The target is the fibronectin type-III domain of Interference hedgehog from Drosophila melanogaster.

Target sequence: PPTPPNVTRLSDESVMLRWMVPRNDGLPIVIFKVQYRMVGKRKNWQTTNDNIPYGKPKWNSELGKSFTASVTDLKPQHTYRFRILAVYSNNDNKESNTSAKFYLQPG

Starting binder sequence: SSPAQYNRLLDLIEDAPNLAELERARQKYLRARERAERNGMSDEQYREFMQLAVELEQDRQQLEAKEAKRRAQQ

Structure prediction before any mutation:
Amino acid sequence: PPTPPNVTRLSDESVMLRWMVPRNDGLPIVIFKVQYRMVGKRKNWQTTNDNIPYGKPKWNSELGKSFTASVTDLKPQHTYRFRILAVYSNNDNKESNTSAKFYLQPG
Amino acid sequence: SSPAQYNRLLDLIEDAPNLAELERARQKYLRARERAERNGMSDEQYREFMQLAVELEQDRQQLEAKEAKRRAQQ
């Protein structure tokens, strides 16, 4: 499965995610999807519309492949968690571990 | 532990509305940790269980502070 994403602030309404896929699962990954939630009671996970292709890694090394994506339209002064969903060629899905809490500082 | 287990336990901790529900989440955490210990805990599992313990304690403190505030208002 993919690693939990590293989260970095891009703006007061957006973040950049970075994750890796270690070498070797049985079936090839086709795309990734990004999921996030606001921390708090009665908050649900949401999936962005972006599909991040496995064939276009940001960085490629012998340790694995690295990827990035942005998540926009977030609310400043709120805390979020993120995770990556890998979609395999057999249409199976596997989640990364959920990221640590990330407080989105205002501008 | 698998990503599904880590994510499920974390959700139970974060969704607990009171100390009683948090205690139930803590018990599920302990059972999962005991199983991992019996089966030989990897370094990754160890870090995951340590992080969940941190989350449990943070949420416990928040809920205890909320309960203390409620009692002071009676």
């Amino acid at each position: 499965p993919p690693t939990p994403p590293n989260v970095t602030r891009l703006s007061d309404e957006s973040v950049m995610l970075r994750w890796m896929v270690p070498r070797n699962d049985g079936l090839p990954i086709v795309i990734f999807k990004v999921q996030y939630r606001m921390v708090g009671k009665r908050k649900n996970w949401q999936t962005t519309n972006d599909n991040i292709p496995y064939g276009k890694p940001k960085w490629n090394s012998e340790l694995g492949k690295s990827f990035t994506a942005s998540v926009t339209d977030l609310k400043p002064q709120h805390t979020y968690r993120f995770r990556i969903l890998a979609v395999y060629s057999n249409n199976d899905n596997k989640e990364s571990n959920t990221s640590a809490k990330f407080y989105l500082q205002p501008g | 532990s698998s990503p599904a287990q880590y994510n499920r336990l974390l959700d139970l901790i974060e969704d607990a509305p009171n100390l009683a529900e948090l205690e139930r989440a803590r018990q599920k955490y302990l059972r999962a940790r005991e199983r991992a210990e019996r089966n030989g805990m990897s370094d990754e599992q160890y870090r995951e269980f340590m992080q969940l313990a941190v989350e449990l304690e943070q949420d416990r403190q928040q809920l205890e502070a909320k309960e203390a505030k409620r009692r002071a208002q009676q």

All structures and binding effects here are predictions, and experiments might show something different.

## Candidate 1: Glu14Asp

Glu14, on the binder's first helix, rests against target Arg81 and forms a salt bridge with it. With aspartate here, computed binding goes up sharply. Asp14 keeps both interactions, while binder Asp11 gains a hydrogen bond to target Trp45, and binder Arg8 pairs with target Glu95, near the like-charged Arg83. The shorter acid may let the helix settle more favorably. This candidate becomes the template, the design on which further substitutions are made.

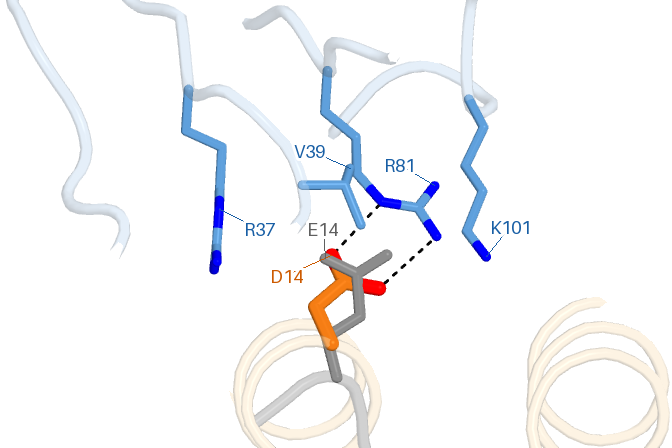
Glu14Asp near target Arg37 and Arg81, with the old side chain gray, the new one orange and target residues blue. Here and below, any dashes link polar atoms that lie close in one sampled model; the description keeps to bonds found in a majority of the models.

## Candidate 2: Arg8Leu/Asp11Glu

Binder Arg8 lies by target Glu95 and Arg83, and Asp11 bonds to target Trp45. The double substitution scores far below the template. No reliable binding arrangement emerges; the lost charge pair or the longer acid could be responsible.

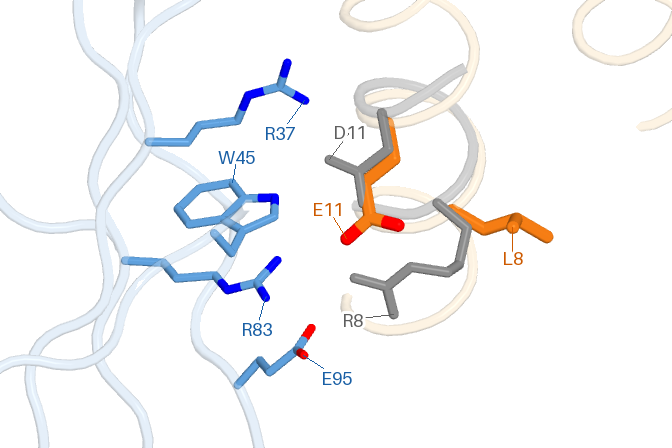
Arg8Leu/Asp11Glu overlaid on the template, with target Arg37, Trp45, Arg83 and Glu95.

## Candidate 3: Asp14Gln

Glutamine replaces the binder aspartate that pairs with target Arg81. This candidate is expected to be a much weaker binder, and its placement is uncertain. A neutral amide cannot form the salt bridge, and it restores the length of the less favored glutamate, so both charge and reach probably matter.

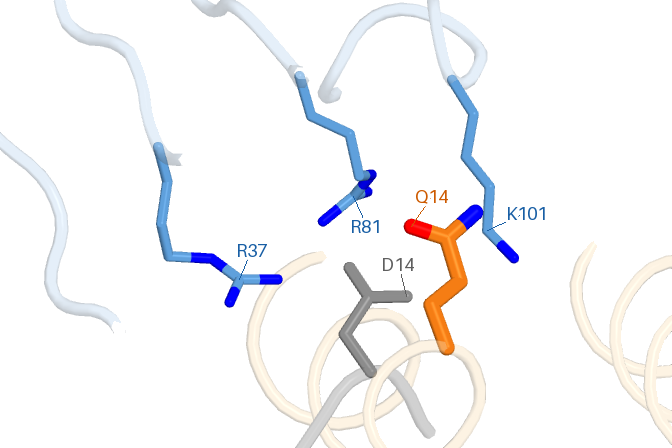
Asp14Gln beside target Arg37, Arg81 and Lys101.

## Candidate 4: Leu10Ala

Binder Leu10 nestles against target Arg81 and Thr98. Trimming it to alanine is predicted to be very harmful. Ala10 hardly reaches either residue. Although binder Tyr6 now meets Thr98, Asn7 loses a hydrogen bond to it, and Arg8 loses its target contacts. Leucine's bulk probably seats the helix for these neighboring interactions.

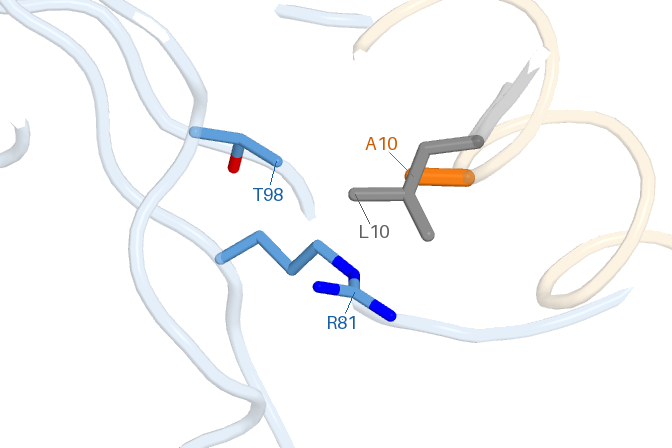
Leu10Ala with target Arg81 and Thr98.

## Candidate 5: Tyr6Phe/Leu10Glu

Binder Tyr6 lies against target Asn97, and Leu10 against target Arg81 and Thr98. Computed binding drops steeply when both change, leaving no dependable model of the complex. Glutamate may be a poor fit for a nonpolar contact even beside an arginine, though this pair alone cannot assign blame.

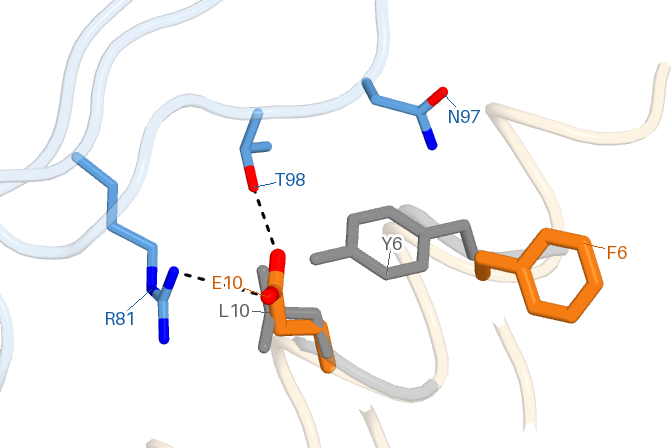
Tyr6Phe/Leu10Glu near target Arg81, Asn97 and Thr98.

## Candidate 6: Pro3Thr/Pro17Phe

Binder Pro3 only grazes target Pro1, Glu95, Ser96 and Asn97, while Pro17, in the loop after the first helix, brushes target Lys41. The candidate scores above the template and replaces it.

Thr3 sits against Ser96 and Asn97 and hydrogen-bonds to the latter. Phe17 lies against target Gly40 and Lys41, and binder Arg8 loses its contacts. The new polar bond, the broad aromatic surface or both could explain the gain.

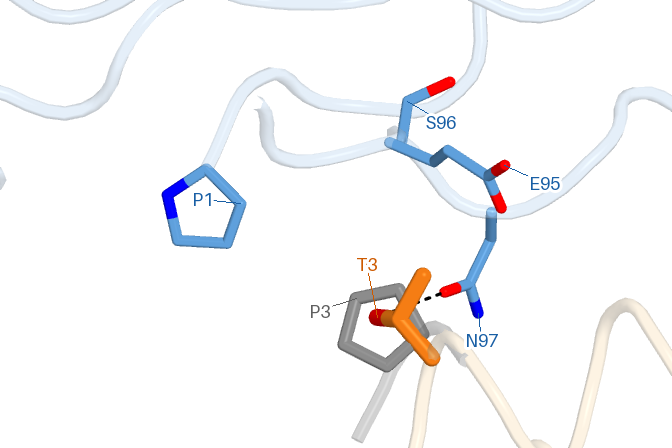
Pro3Thr with target Pro1, Glu95, Ser96 and Asn97.

## Candidate 7: Asn7Gly

Binder Asn7 hydrogen-bonds to target Glu95 and Thr98 and to the backbone of Ser96 and Thr98, while touching Asn97. Glycine is predicted to be very harmful, and the binder cannot be placed with confidence. Removing the side chain likely dismantles this network, and glycine may also loosen the helix.

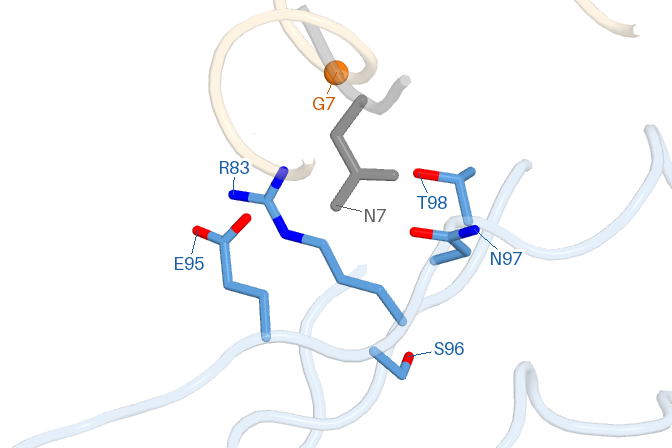
Asn7Gly beside target Glu95, Ser96, Asn97 and Thr98.

## Candidate 8: Leu10Phe

An aromatic ring replaces the binder leucine lying against target Arg81 and Thr98. Computed binding falls a long way, with no trustworthy structure to inspect. Since alanine also fares poorly, the site seems to need leucine's size and shape as well as its nonpolar character.

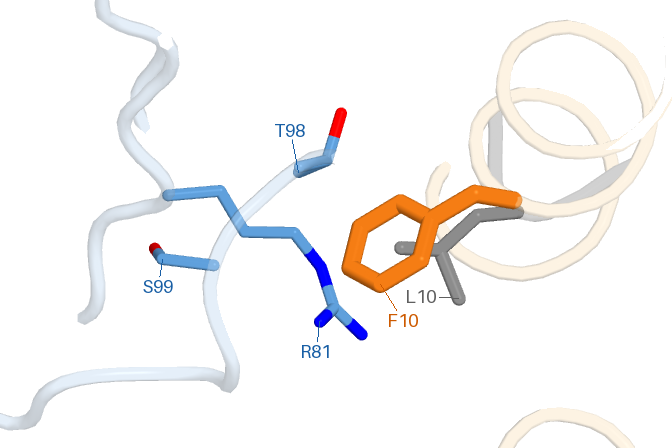
Leu10Phe overlaid on the template, with target Arg81, Thr98 and Ser99.

## Candidate 9: Tyr6Phe

Binder Tyr6, which touches target Asn97, now loses its hydroxyl with no accompanying change. This is predicted to be harmless but brings no gain, so the template keeps tyrosine. Phe6 makes the same contact, suggesting that the ring is sufficient and that Leu10Glu is the problem in candidate 5.

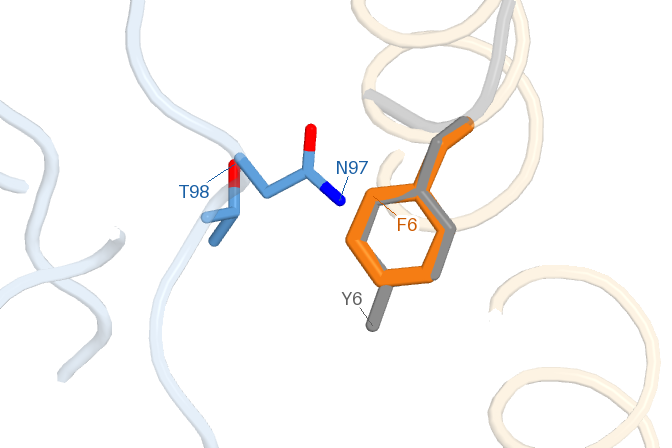
Tyr6Phe near target Asn97 and Thr98.

## Candidate 10: Leu10Phe/Asp59Asn

Binder Leu10 contacts target Arg81 and Thr98, while Asp59, on the third helix, forms a salt bridge with target Lys101. The pair scores far below the template and yields no reliable complex. Leu10Phe is already damaging alone, so the cost of neutralizing Asp59 is unknown.

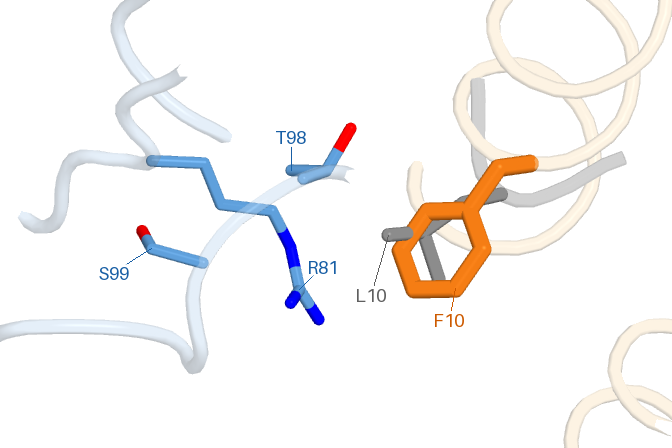
Leu10Phe beside target Arg81, Thr98 and Ser99.

## Candidate 11: Asp14Trp/Asp59Tyr

In this template, Asp14 touches target Val39 as well as pairing with Arg81, and binder Asp59 pairs with target Lys101. With aromatics at both positions, a much weaker binder is expected. Its contacts are uncertain, but losing both negative charges and adding bulk are plausible causes.

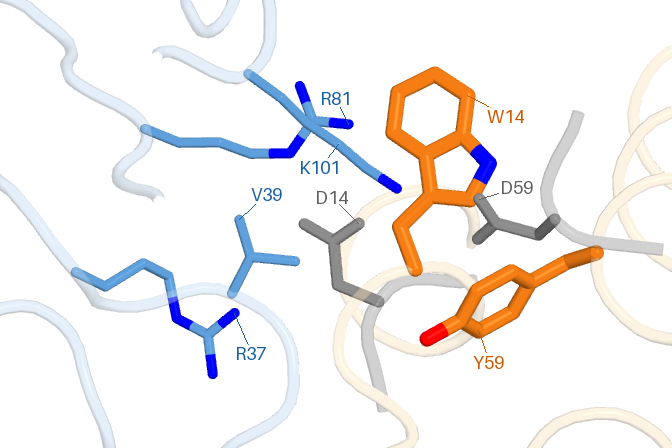
Asp14Trp/Asp59Tyr with target Val39, Arg81 and Lys101.

## Candidate 12: Asp11Tyr/Asp15Tyr

Both binder aspartates form salt bridges with target Arg37, and Asp11 also bonds to target Trp45. Computed binding goes down sharply. The binder shifts to a different arrangement, where Tyr11 has no stable partner and Tyr15 rests on target Gly40. Together, the acids probably hold the helix in position at Arg37.

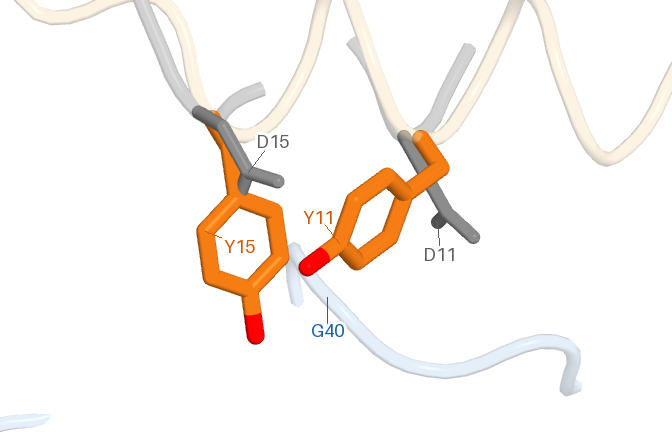
Asp11Tyr/Asp15Tyr and target Gly40, with the template overlaid on the candidate.

## Candidate 13: Tyr6Ala/Asp11Thr

Binder Tyr6 contacts target Asn97, and Asp11 engages target Arg37 and Trp45. Replacing them is predicted to be very harmful, and no clear docking emerges. The missing ring, the missing charge or both may account for this.

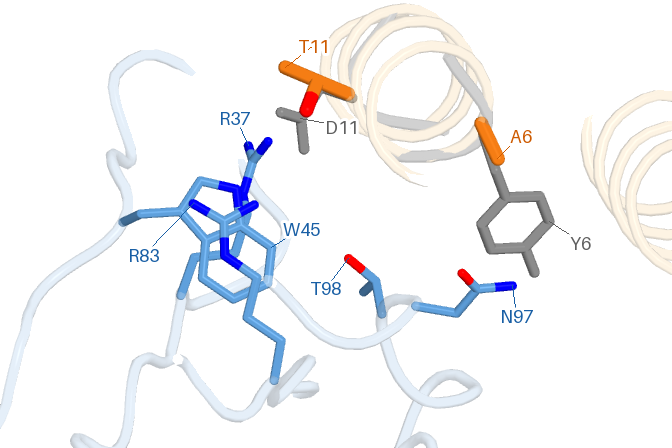
Tyr6Ala/Asp11Thr overlaid on the template, with target Arg37, Trp45 and Asn97.

## Candidate 14: Asp15Ser/Asp59Gly

Binder Asp15 and Asp59 pair with target Arg37 and Lys101, respectively. This candidate scores far below the template. Ser15 only skims target Gly40 and Lys41, Gly59 makes no lasting contact, and binder Phe17 comes away from Gly40. Binder Gln62 gains a hydrogen bond to Lys101, apparently too little to offset the lost salt bridges.

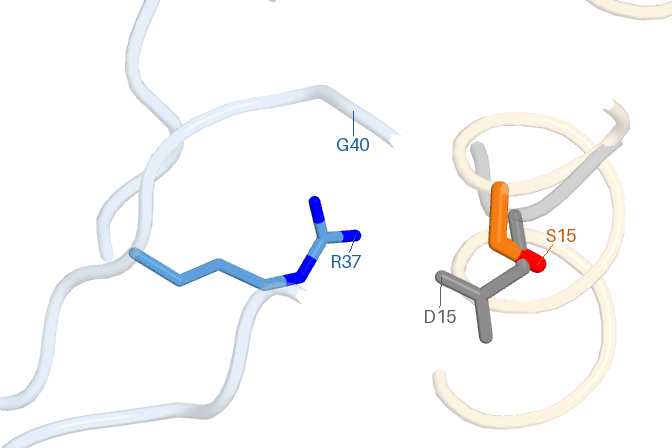
Asp15Ser near target Arg37 and Gly40.

## Candidate 15: Glu48Asn

Glu48, on the binder's third helix, hydrogen-bonds to target Asn97. Asparagine is predicted to be helpful and joins the template. Asn48 bonds to the same partner, so the contacts do not explain the gain; a shorter, neutral side chain may simply suit this uncharged residue.

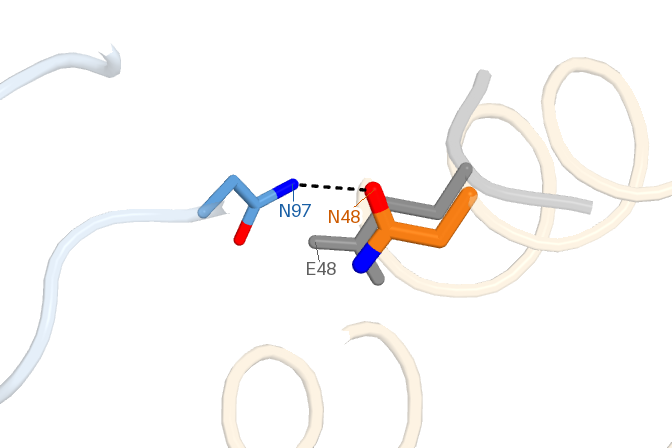
Glu48Asn with target Asn97.

## Candidate 16: Gln62Leu

Binder Gln62 makes only glancing contact with target Lys101. Leucine leaves computed binding about the same, and the template keeps glutamine. Leu62 has no consistent target partner, suggesting that this position contributes little.

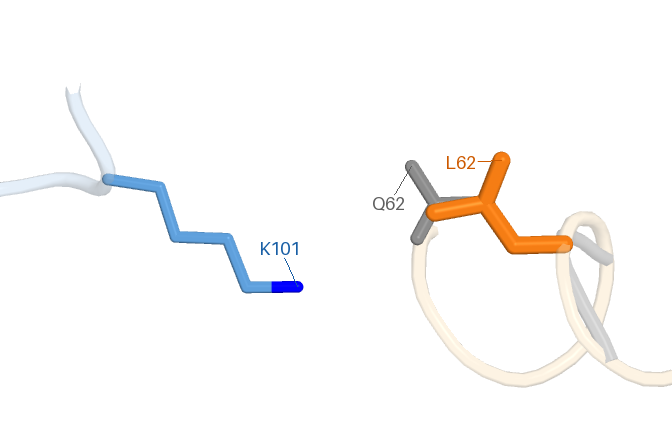
Gln62Leu beside target Lys101.

## Candidate 17: Asp11Tyr/Glu55Arg

Binder Asp11 engages target Arg37 and Trp45, while Glu55 forms a salt bridge with target Arg81. The result is expected to be a far weaker binder, with no dependable placement. Both acids are gone and Arg55 might repel Arg81, but these effects cannot be separated.

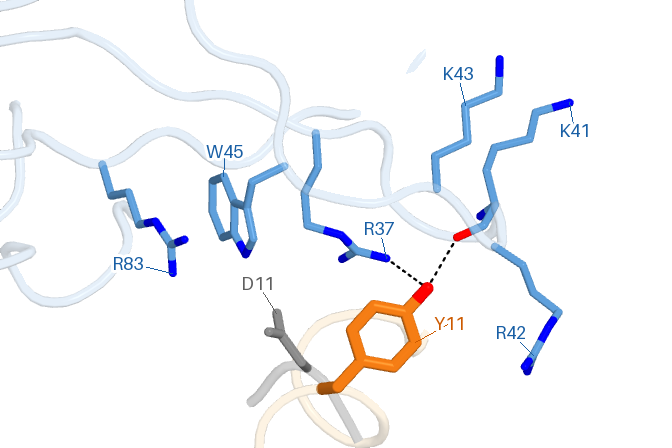
Asp11Tyr among target Arg37, Lys41, Trp45 and Arg83.

## The resulting design

Candidate 15 is the best overall. It carries Pro3Thr/Glu14Asp/Pro17Phe/Glu48Asn, scores far above the starting binder and has a confidently predicted interface.

Final binder sequence: SSTAQYNRLLDLIDDAFNLAELERARQKYLRARERAERNGMSDEQYRNFMQLAVELEQDRQQLEAKEAKRRAQQ

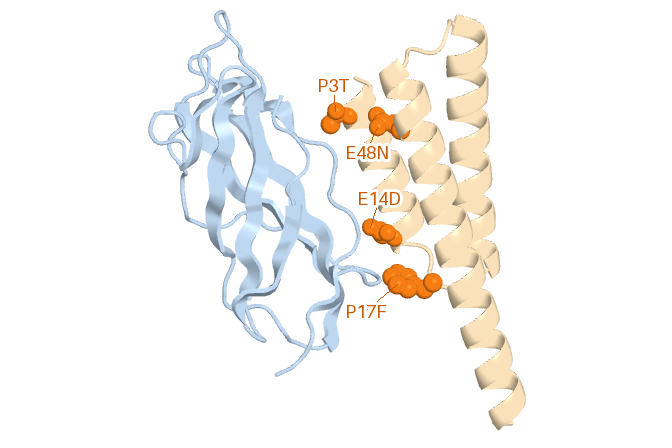
The final complex, with the target pale blue, the binder pale orange and side chains that differ from the start as orange spheres.

The predictions favor a binder whose first helix meets the target's basic residues with acids. The clearest case is the short aspartate at position 14, facing target Arg81. Binder Asp11 and Asp15 pair with target Arg37, while Glu55 and Asp59 on the third helix reach target Arg81 and Lys101; these four are tested only in double substitutions. Binder Glu21, never varied, adds a salt bridge to target Lys41.

Alongside the acids, the favored binder keeps Asn7 for hydrogen bonds along target Glu95 to Thr98, and Leu10 for a close fit against target Arg81 and Thr98. Either tyrosine or phenylalanine serves at position 6. Thr3 and Phe17 are favored as a pair, and asparagine is preferred to glutamate at position 48, while position 62 tolerates leucine.

The predictions argue against stripping the side chain from position 7, shrinking, enlarging or charging Leu10, and exchanging the salt-bridging acids for neutral, aromatic or positive side chains.